# Side-chain changes in a nanobody designed against an SCP2 domain protein

The target was an SCP2 domain-containing protein from Mycobacteriales, possibly represented here by a single domain.

Target sequence: MLAFTDPTDLRKFVGGIFEKAYLDEKLGPKLTATGAVLLVSCHDPVCEVVLDMPNNKVYSSVAEGGVTPNATLRMSSEDANKFWQGKLNMTMALTKGTVKAEGQIMKVLKLVPSTKFLFPIYIQDLKDAGREDLIA

Starting nanobody (VHH): QVQLAESGGGLVQPGGSLRLSCSASGGDSPLLVMGWYRQAPGKQRELVASILVVGRVETNYADSVKGRFTISRDNVEKRVYLEMNNLKPEDTAVYYCNAFDNFDEYWGQGTQVTVSS

Predicted complex (target, then binder):
């Protein structure tokens, strides 16, 4: 129901909230310090976004970035959208296997509790883009 | 709230071994990650090792302890262990158990490890 309708939605909204997170005074340095190049790989639709945290960059694909991810999260696009609205519990999703974590994911997962303040910002980004269809 | 209790610290000679244990109790939601940090006098607290406590075993180690320290979990007993081998004087610190769930981060009170001849 809340799955992205276009593969580019992932880069636009999830990539977009990370661009804002990079600029945050407290979270930005923590993201940089992870050393993570995180691939978020979704299905339904098939899409991806690459979060190059040391360089504070976002790419629409591994090929676009020319970088090698050292951490990967795999999930449905619906779950990616729900996470940023505070509607997905990462612990439960990993327990059930609906989100799969690979590689050096521990440094990234440490930041999950720190992302809560971004949830209303992400929801506003959906509204600003006329995408109330994606709001949970 | 989640409570973390460390044990296993002590005094050991260089080259020796210790095993730290941390147990978690309480709390309303399952933990996501557990691990160990350490702080030497006059230094900042630093990560030693962490382990994912749901799903596949995934670990992360500080470079300074790779090959010497091993973190492991016992999810039934809600415990994590740090096996510390080939200890060096620079490993002397208070070791803190750390954990977080989706919402909050938790710390133990710490256990002293002293490596001295």
């Amino acid at each position: 129901m809340l799955a992205f309708t276009d593969p580019t939605d992932l880069r636009k909204f999830v990539g977009g909230i990370f661009e804002k997170a990079y600029l945050d005074e407290k979270l930005g340095p923590k993201l940089t310090a992870t050393g993570a190049v995180l691939l978020v790989s979704c299905h339904d639709p098939v899409c991806e976004v690459v979060l190059d945290m040391p360089n504070n960059k976002v790419y629409s694909s591994v090929a676009e970035g020319g970088v090698t991810p050292n951490a990967t999260l795999r999930m449905s696009s619906e779950d990616a959208n729900k996470f940023w609205q505070g509607k997905l519990n990462m612990t439960m999703a990993l327990t059930k296997g609906t989100v799969k974590a690979e590689g050096q994911i521990m440094k990234v997962l440490k930041l999950v509790p720190s992302t809560k303040f971004l949830f209303p910002i992400y929801i506003q980004d959906l509204k600003d883009a006329g995408r109330e269809d994606l709001i949970a | 709230q989640v409570q973390l209790a460390e044990s296993g610290g002590g005094l050991v000679q260089p080259g020796g071994s210790l095993r730290l244990s941390c147990s978690a109790s309480g709390g309303d939601s399952p933990l996501l990650v557990m691990g160990w940090y350490r702080q030497a006098p006059g230094k900042q607290r630093e990560l030693v090792a962490s382990i994912l406590v749901v799903g596949r075993v995934e670990t992360n180690y500080a470079d300074s302890v790779k090959g010497r320290f091993t973190i492991s979990r016992d999810n039934v007993e809600k415990r994590v262990y740090l096996e510390m081998n080939n200890l060096k004087p620079e490993d002397t610190a208070v070791y803190y158990c750390n954990a977080f769930d989706n919402f909050d981060e938790y710390w133990g009170q710490g256990t002293q490890v002293t490596v001295s001849s």

The site was mostly helical, spanning target residues M90–T95 and M106–F119, with adjoining loop and strand residues. Numbering is sequential along each chain, without an antibody numbering scheme. All structures and outcomes were computed, and no affinity was measured. Each mutant was built from and compared with the baseline, the best design up to that point.

## 1. Positions 102 and 103

Against the baseline, the mutant with N to W at position 102 and F to A at position 103 lost on predicted affinity. In the binder's CDR3, N102 had rested against target N89 and hydrogen-bonded to the M90 backbone, while the F103 backbone had bonded to target K116. The mutant could not be placed reliably. Tryptophan may have crowded the site, but neither change was isolated, and both were dropped.

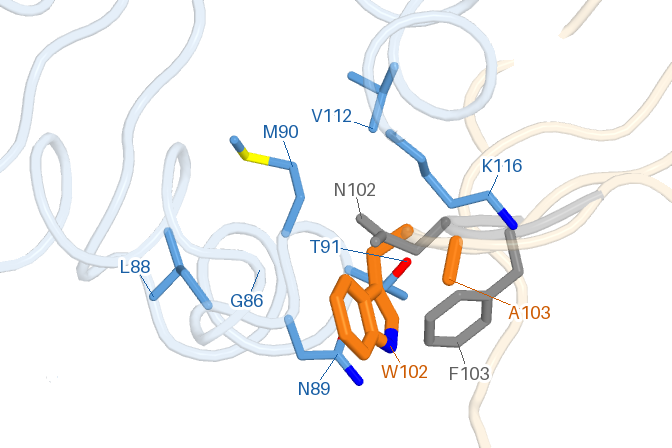
W102 and A103 near target N89, M90 and K116, with old side chains gray, new ones orange and target residues blue. Throughout, dashed lines are the polar contacts of just the one model drawn; only those that persist from model to model count as bonds in the text.

## 2. Positions 52 and 101

Here L to M at position 52 and D to R at position 101 were examined, and predicted binding was essentially unaffected. In CDR2, M52 kept the contact with target M106 and also reached L109. Binder residue 101 stayed marginal, grazing target T91 instead of P113. Binder N102 gained hydrogen bonds, but Y37 and E105 lost their polar links to target K110, possibly offsetting the gains. The baseline stood.

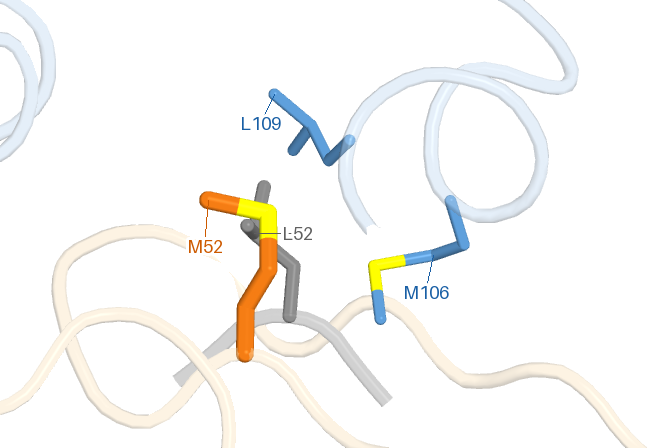
L to M at position 52, beside target M106 and L109.

## 3. Position 102

Applied alone, N to V at position 102 was predicted to be roughly neutral for binding. Valine gave up the hydrogen bond to the target M90 backbone but lay against N89, M90 and V112. Nonpolar contact therefore seemed able to stand in for that bond. The change was not kept.

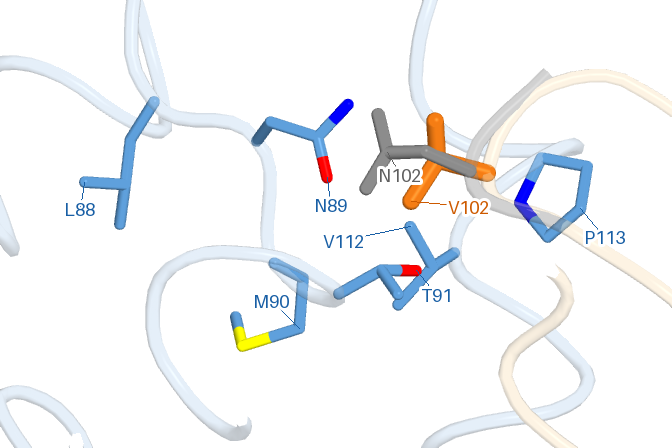
N to V at position 102, near target N89, M90 and V112.

## 4. Positions 32 and 102

With L to K at position 32 and N to H at position 102, predicted binding deteriorated sharply. L32 in CDR1 had leaned on target T91, and the mutant had no dependable binding geometry. A charge beside the target's nonpolar residues could have been costly, as could a rigid ring at 102. Both changes were discarded.

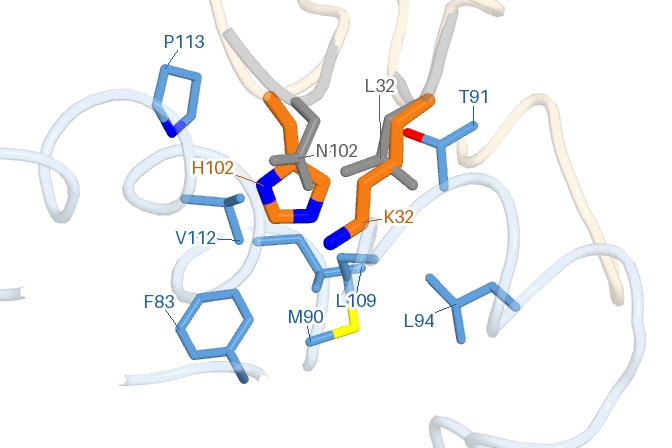
K32 and H102 overlaid on the earlier design's pose, near target M90, T91, L94 and V112.

## 5. Positions 54 and 102

Carrying V to Q at position 54 and N to F at position 102, the binder was predicted to bind far less tightly. V54 in CDR2 had made a hydrophobic contact with target L94, for which polar glutamine was plausibly less suited. As with the earlier aromatic residues at 102, no trustworthy complex emerged, although each had come with a second change. The baseline remained.

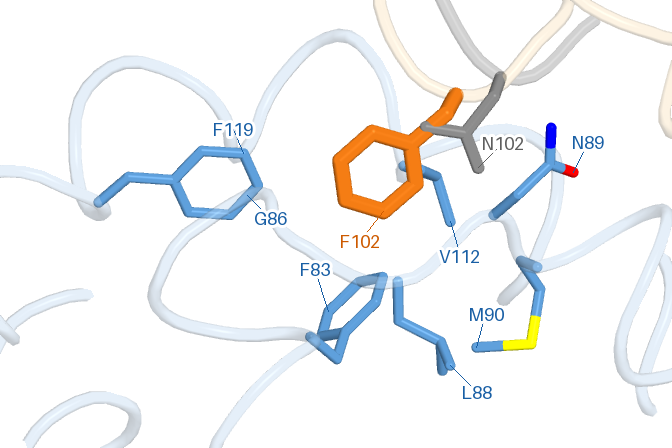
N to F at position 102, near target F83, N89, M90 and F119.

## 6. Positions 51 and 52

The mutant with I to V at position 51 and L to W at position 52 was expected to bind much more loosely. Binder I51 had only brushed target M106, whereas L52 had sat against it. The mutant's placement was uncertain. Since methionine had been tolerated at 52, tryptophan's bulk was a plausible cause. Neither change was retained.

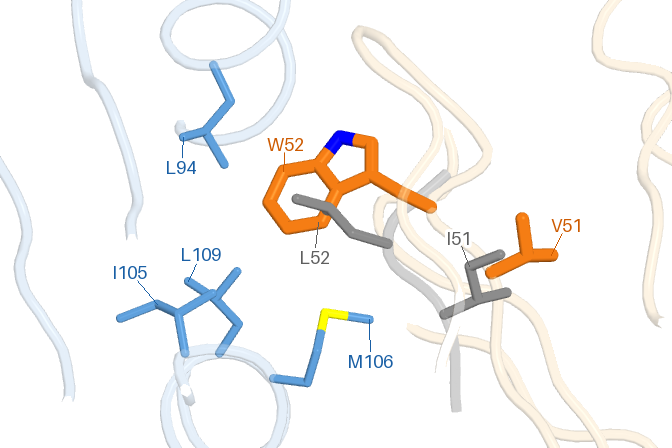
V51 and W52, near target L94, I105, M106 and L109.

## 7. Positions 51 and 105

Against the baseline, I to Y at position 51 with E to K at position 105 lost on predicted affinity. E105 in CDR3 had formed a salt bridge with target K110, which a lysine would be expected to repel. No reliable complex was obtained, and the tyrosine at peripheral position 51 may also have contributed. Both were dropped.

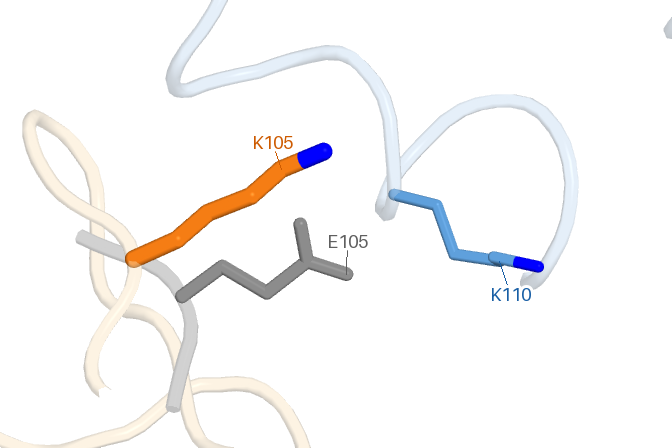
E to K at position 105, with target K110.

## 8. Positions 32 and 103

Next came L to Q at position 32 and F to H at position 103, which diminished predicted binding. The baseline contacts, binder L32 with target T91 and the binder F103 backbone with target K116, could not be followed because the mutant's orientation was unresolved. Both changes made hydrophobic positions more polar, which may have been unfavorable. The baseline stood.

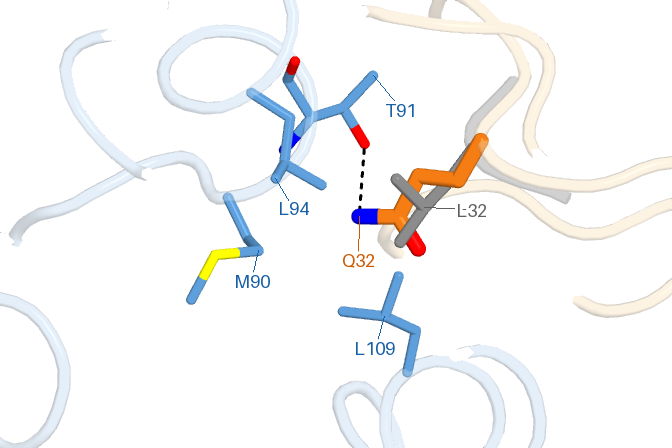
L to Q at position 32, near target M90, T91, L94 and L109.

## 9. Positions 30 and 102

Together, P to R at position 30 and N to M at position 102 were predicted to benefit binding. In CDR1, P30 had rested on target T91 and M92, whereas R30 hydrogen-bonded to T91 through its backbone. M102 traded its predecessor's hydrogen bond for hydrophobic contact with target F83, M90 and V112, perhaps helped by its flexibility. Binder L32 also reached target M90. The credit could not be divided, and this mutant became the baseline.

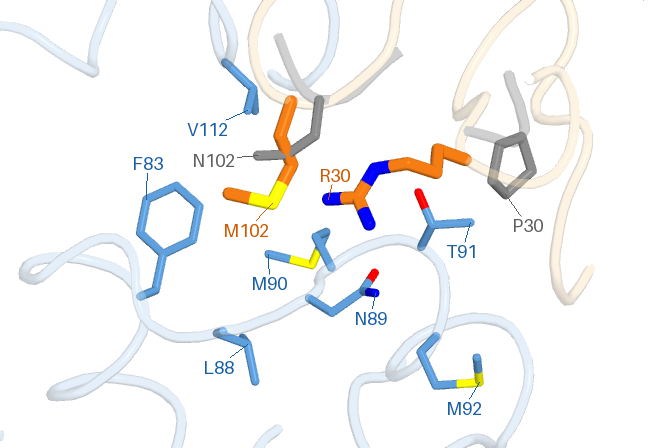
R30 and M102, near target F83, M90, T91, M92 and V112.

## 10. Positions 55 and 98

With G to T at position 55 and N to K at position 98, predicted binding deteriorated greatly. Binder G55 had skimmed target L94 and T95, and binder N98 had lain at the edge of target K110. The mutant could not be positioned with confidence. Threonine may have strained CDR2, or the new lysine may have repelled K110. Both were discarded.

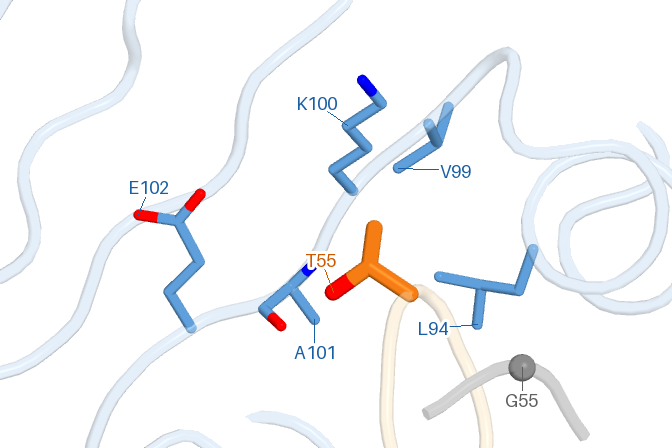
G to T at position 55, overlaid on the earlier design's pose near target L94, V99 and A101.

## 11. Positions 59 and 101

Given T to Y at position 59 and D to I at position 101, the binder was modelled as binding far less tightly. The original residues had only grazed target M106 and P113, respectively, and no credible complex was found. These slight contacts did not explain the loss. The baseline was unchanged.

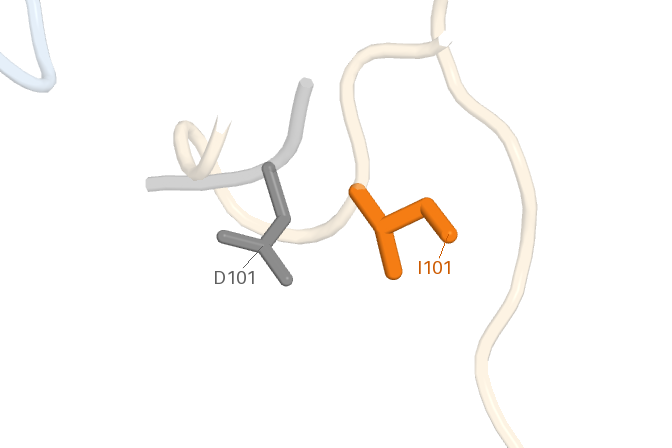
D to I at position 101, with no target residue close enough to be drawn.

## 12. Position 58

The mutant with E to K at position 58 was expected to bind more tightly. This CDR2 residue kept its contact with target M106 and added one with E102. Replacing a negative charge with a positive one near that glutamate probably helped, although no salt bridge was seen. The gain belonged to this single change, which entered the baseline.

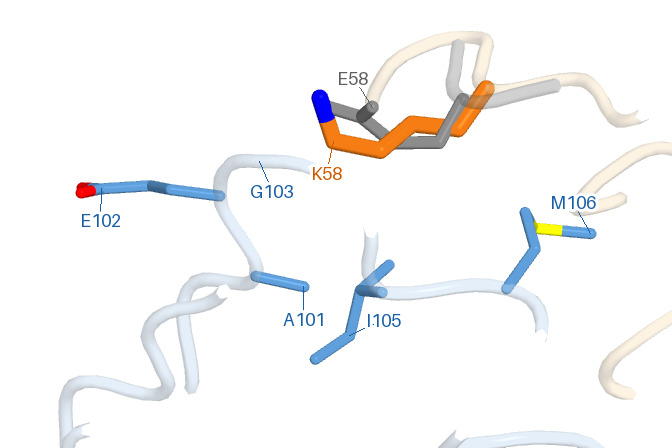
E to K at position 58, near target E102, I105 and M106.

## 13. Positions 58 and 103

Against the baseline, K to F at position 58 with F to E at position 103 lost on predicted affinity. F58 spread over target A101, E102, I105 and M106 but carried no positive charge. E103 formed a salt bridge with target K116, replacing the backbone bond and the contact with target F119. Meanwhile, binder D104 lost its own bridge to K116, and binder V54 left target L94. The new contacts apparently did not compensate, and both changes were dropped.

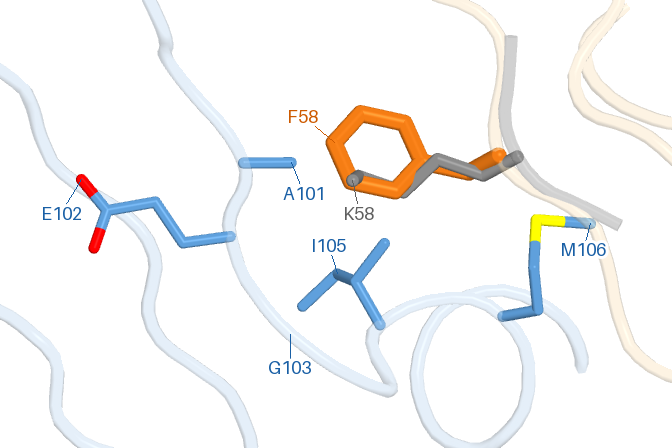
K to F at position 58, near target A101, E102, I105 and M106.

## 14. Positions 51 and 100

Here I to A at position 51 and F to I at position 100 were examined, leaving predicted binding about the same. Binder A51 stayed marginal to target M106. In CDR3, the smaller I100 kept target K110 and P113 but no longer reached L109. Binder Y37 gained close contact with K110 and N98 hydrogen-bonded to it, perhaps balancing that loss. The baseline stood.

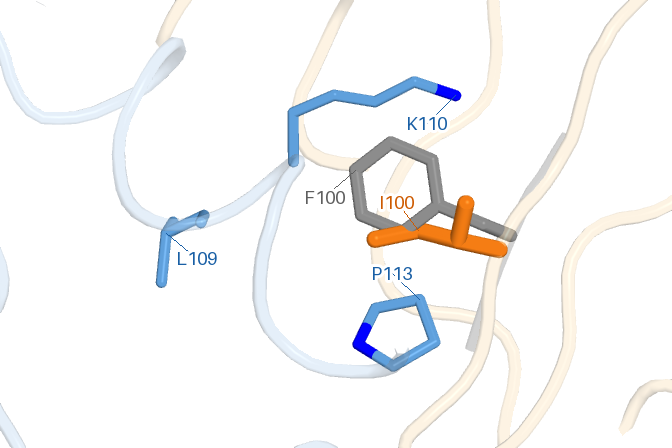
F to I at position 100, near target L109, K110 and P113.

## 15. Positions 100 and 101

Combined, F to I at position 100 and D to N at position 101 were predicted to benefit binding. I100 again met target K110 and P113, while N101 still only brushed P113. Binder R30 gained target M92, L32 gained V112, and Y37 swapped its hydrogen bond to K110 for side-chain packing. Binder M102 lost target M90 and V112. The preceding tie suggested a role for the neutral N101, but it was never tested alone. Both changes joined the baseline.

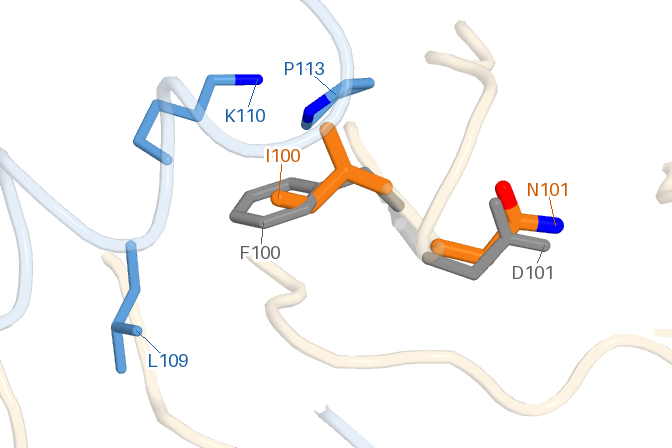
I100 and N101, near target L109, K110 and P113.

## 16. Positions 54 and 102

With V to P at position 54 and M to N at position 102, predicted binding improved. P54 kept target T91 and L94 and added T95, possibly while stiffening CDR2. The restored N102 gave up target F83 and F119 but hydrogen-bonded to T91 and the M90 backbone. Binder V33 also reached target L109. Neither change was isolated, and both were kept.

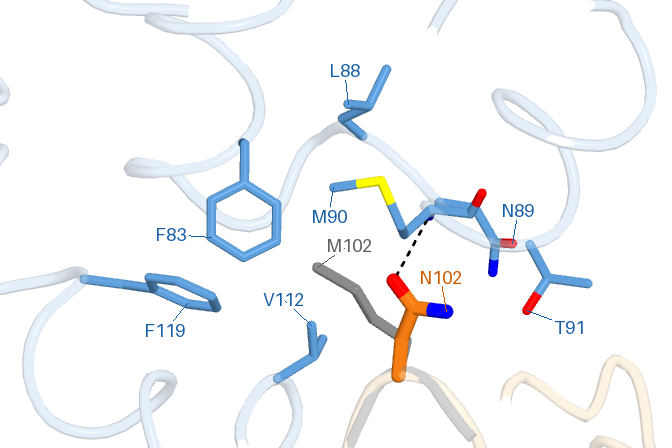
M to N at position 102, near target F83, N89, M90 and T91.

## The final design and the target's preferences

The last mutant was the best overall, with a confidently modelled interface and far better predicted binding than the start. It carried R30, P54, K58, I100 and N101.

Final sequence: QVQLAESGGGLVQPGGSLRLSCSASGGDSRLLVMGWYRQAPGKQRELVASILVPGRVKTNYADSVKGRFTISRDNVEKRVYLEMNNLKPEDTAVYYCNAINNFDEYWGQGTQVTVSS

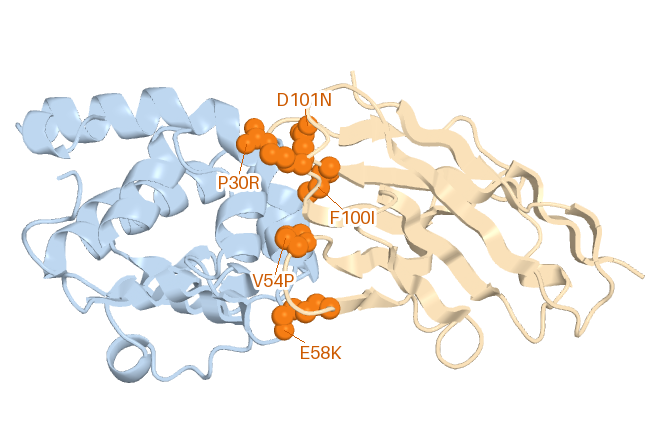
The final complex, with the target pale blue, the binder pale orange and side chains differing from the start as orange spheres.

The predictions favored moderately sized nonpolar side chains on the target helices: binder L32 against M90 and V112, V33 and L52 against M106 and L109, P54 against L94 and T95, and I100 against K110 and P113.

Polar contacts complemented these. Target T91 bonded to the backbone of binder R30 and L31, and to N102, although valine and methionine were also accommodated at 102. Binder N98 and E105 engaged target K110, while D104 and the F103 backbone engaged K116. The only isolated gain came from lysine at binder position 58, near target E102.

The predictions disfavored aromatic residues at binder position 102, tryptophan at 52, polar residues at 32, replacement of F103, and lysine at 98 or 105 near target K110. Each was tested only alongside another change, so these cautions remained inferences.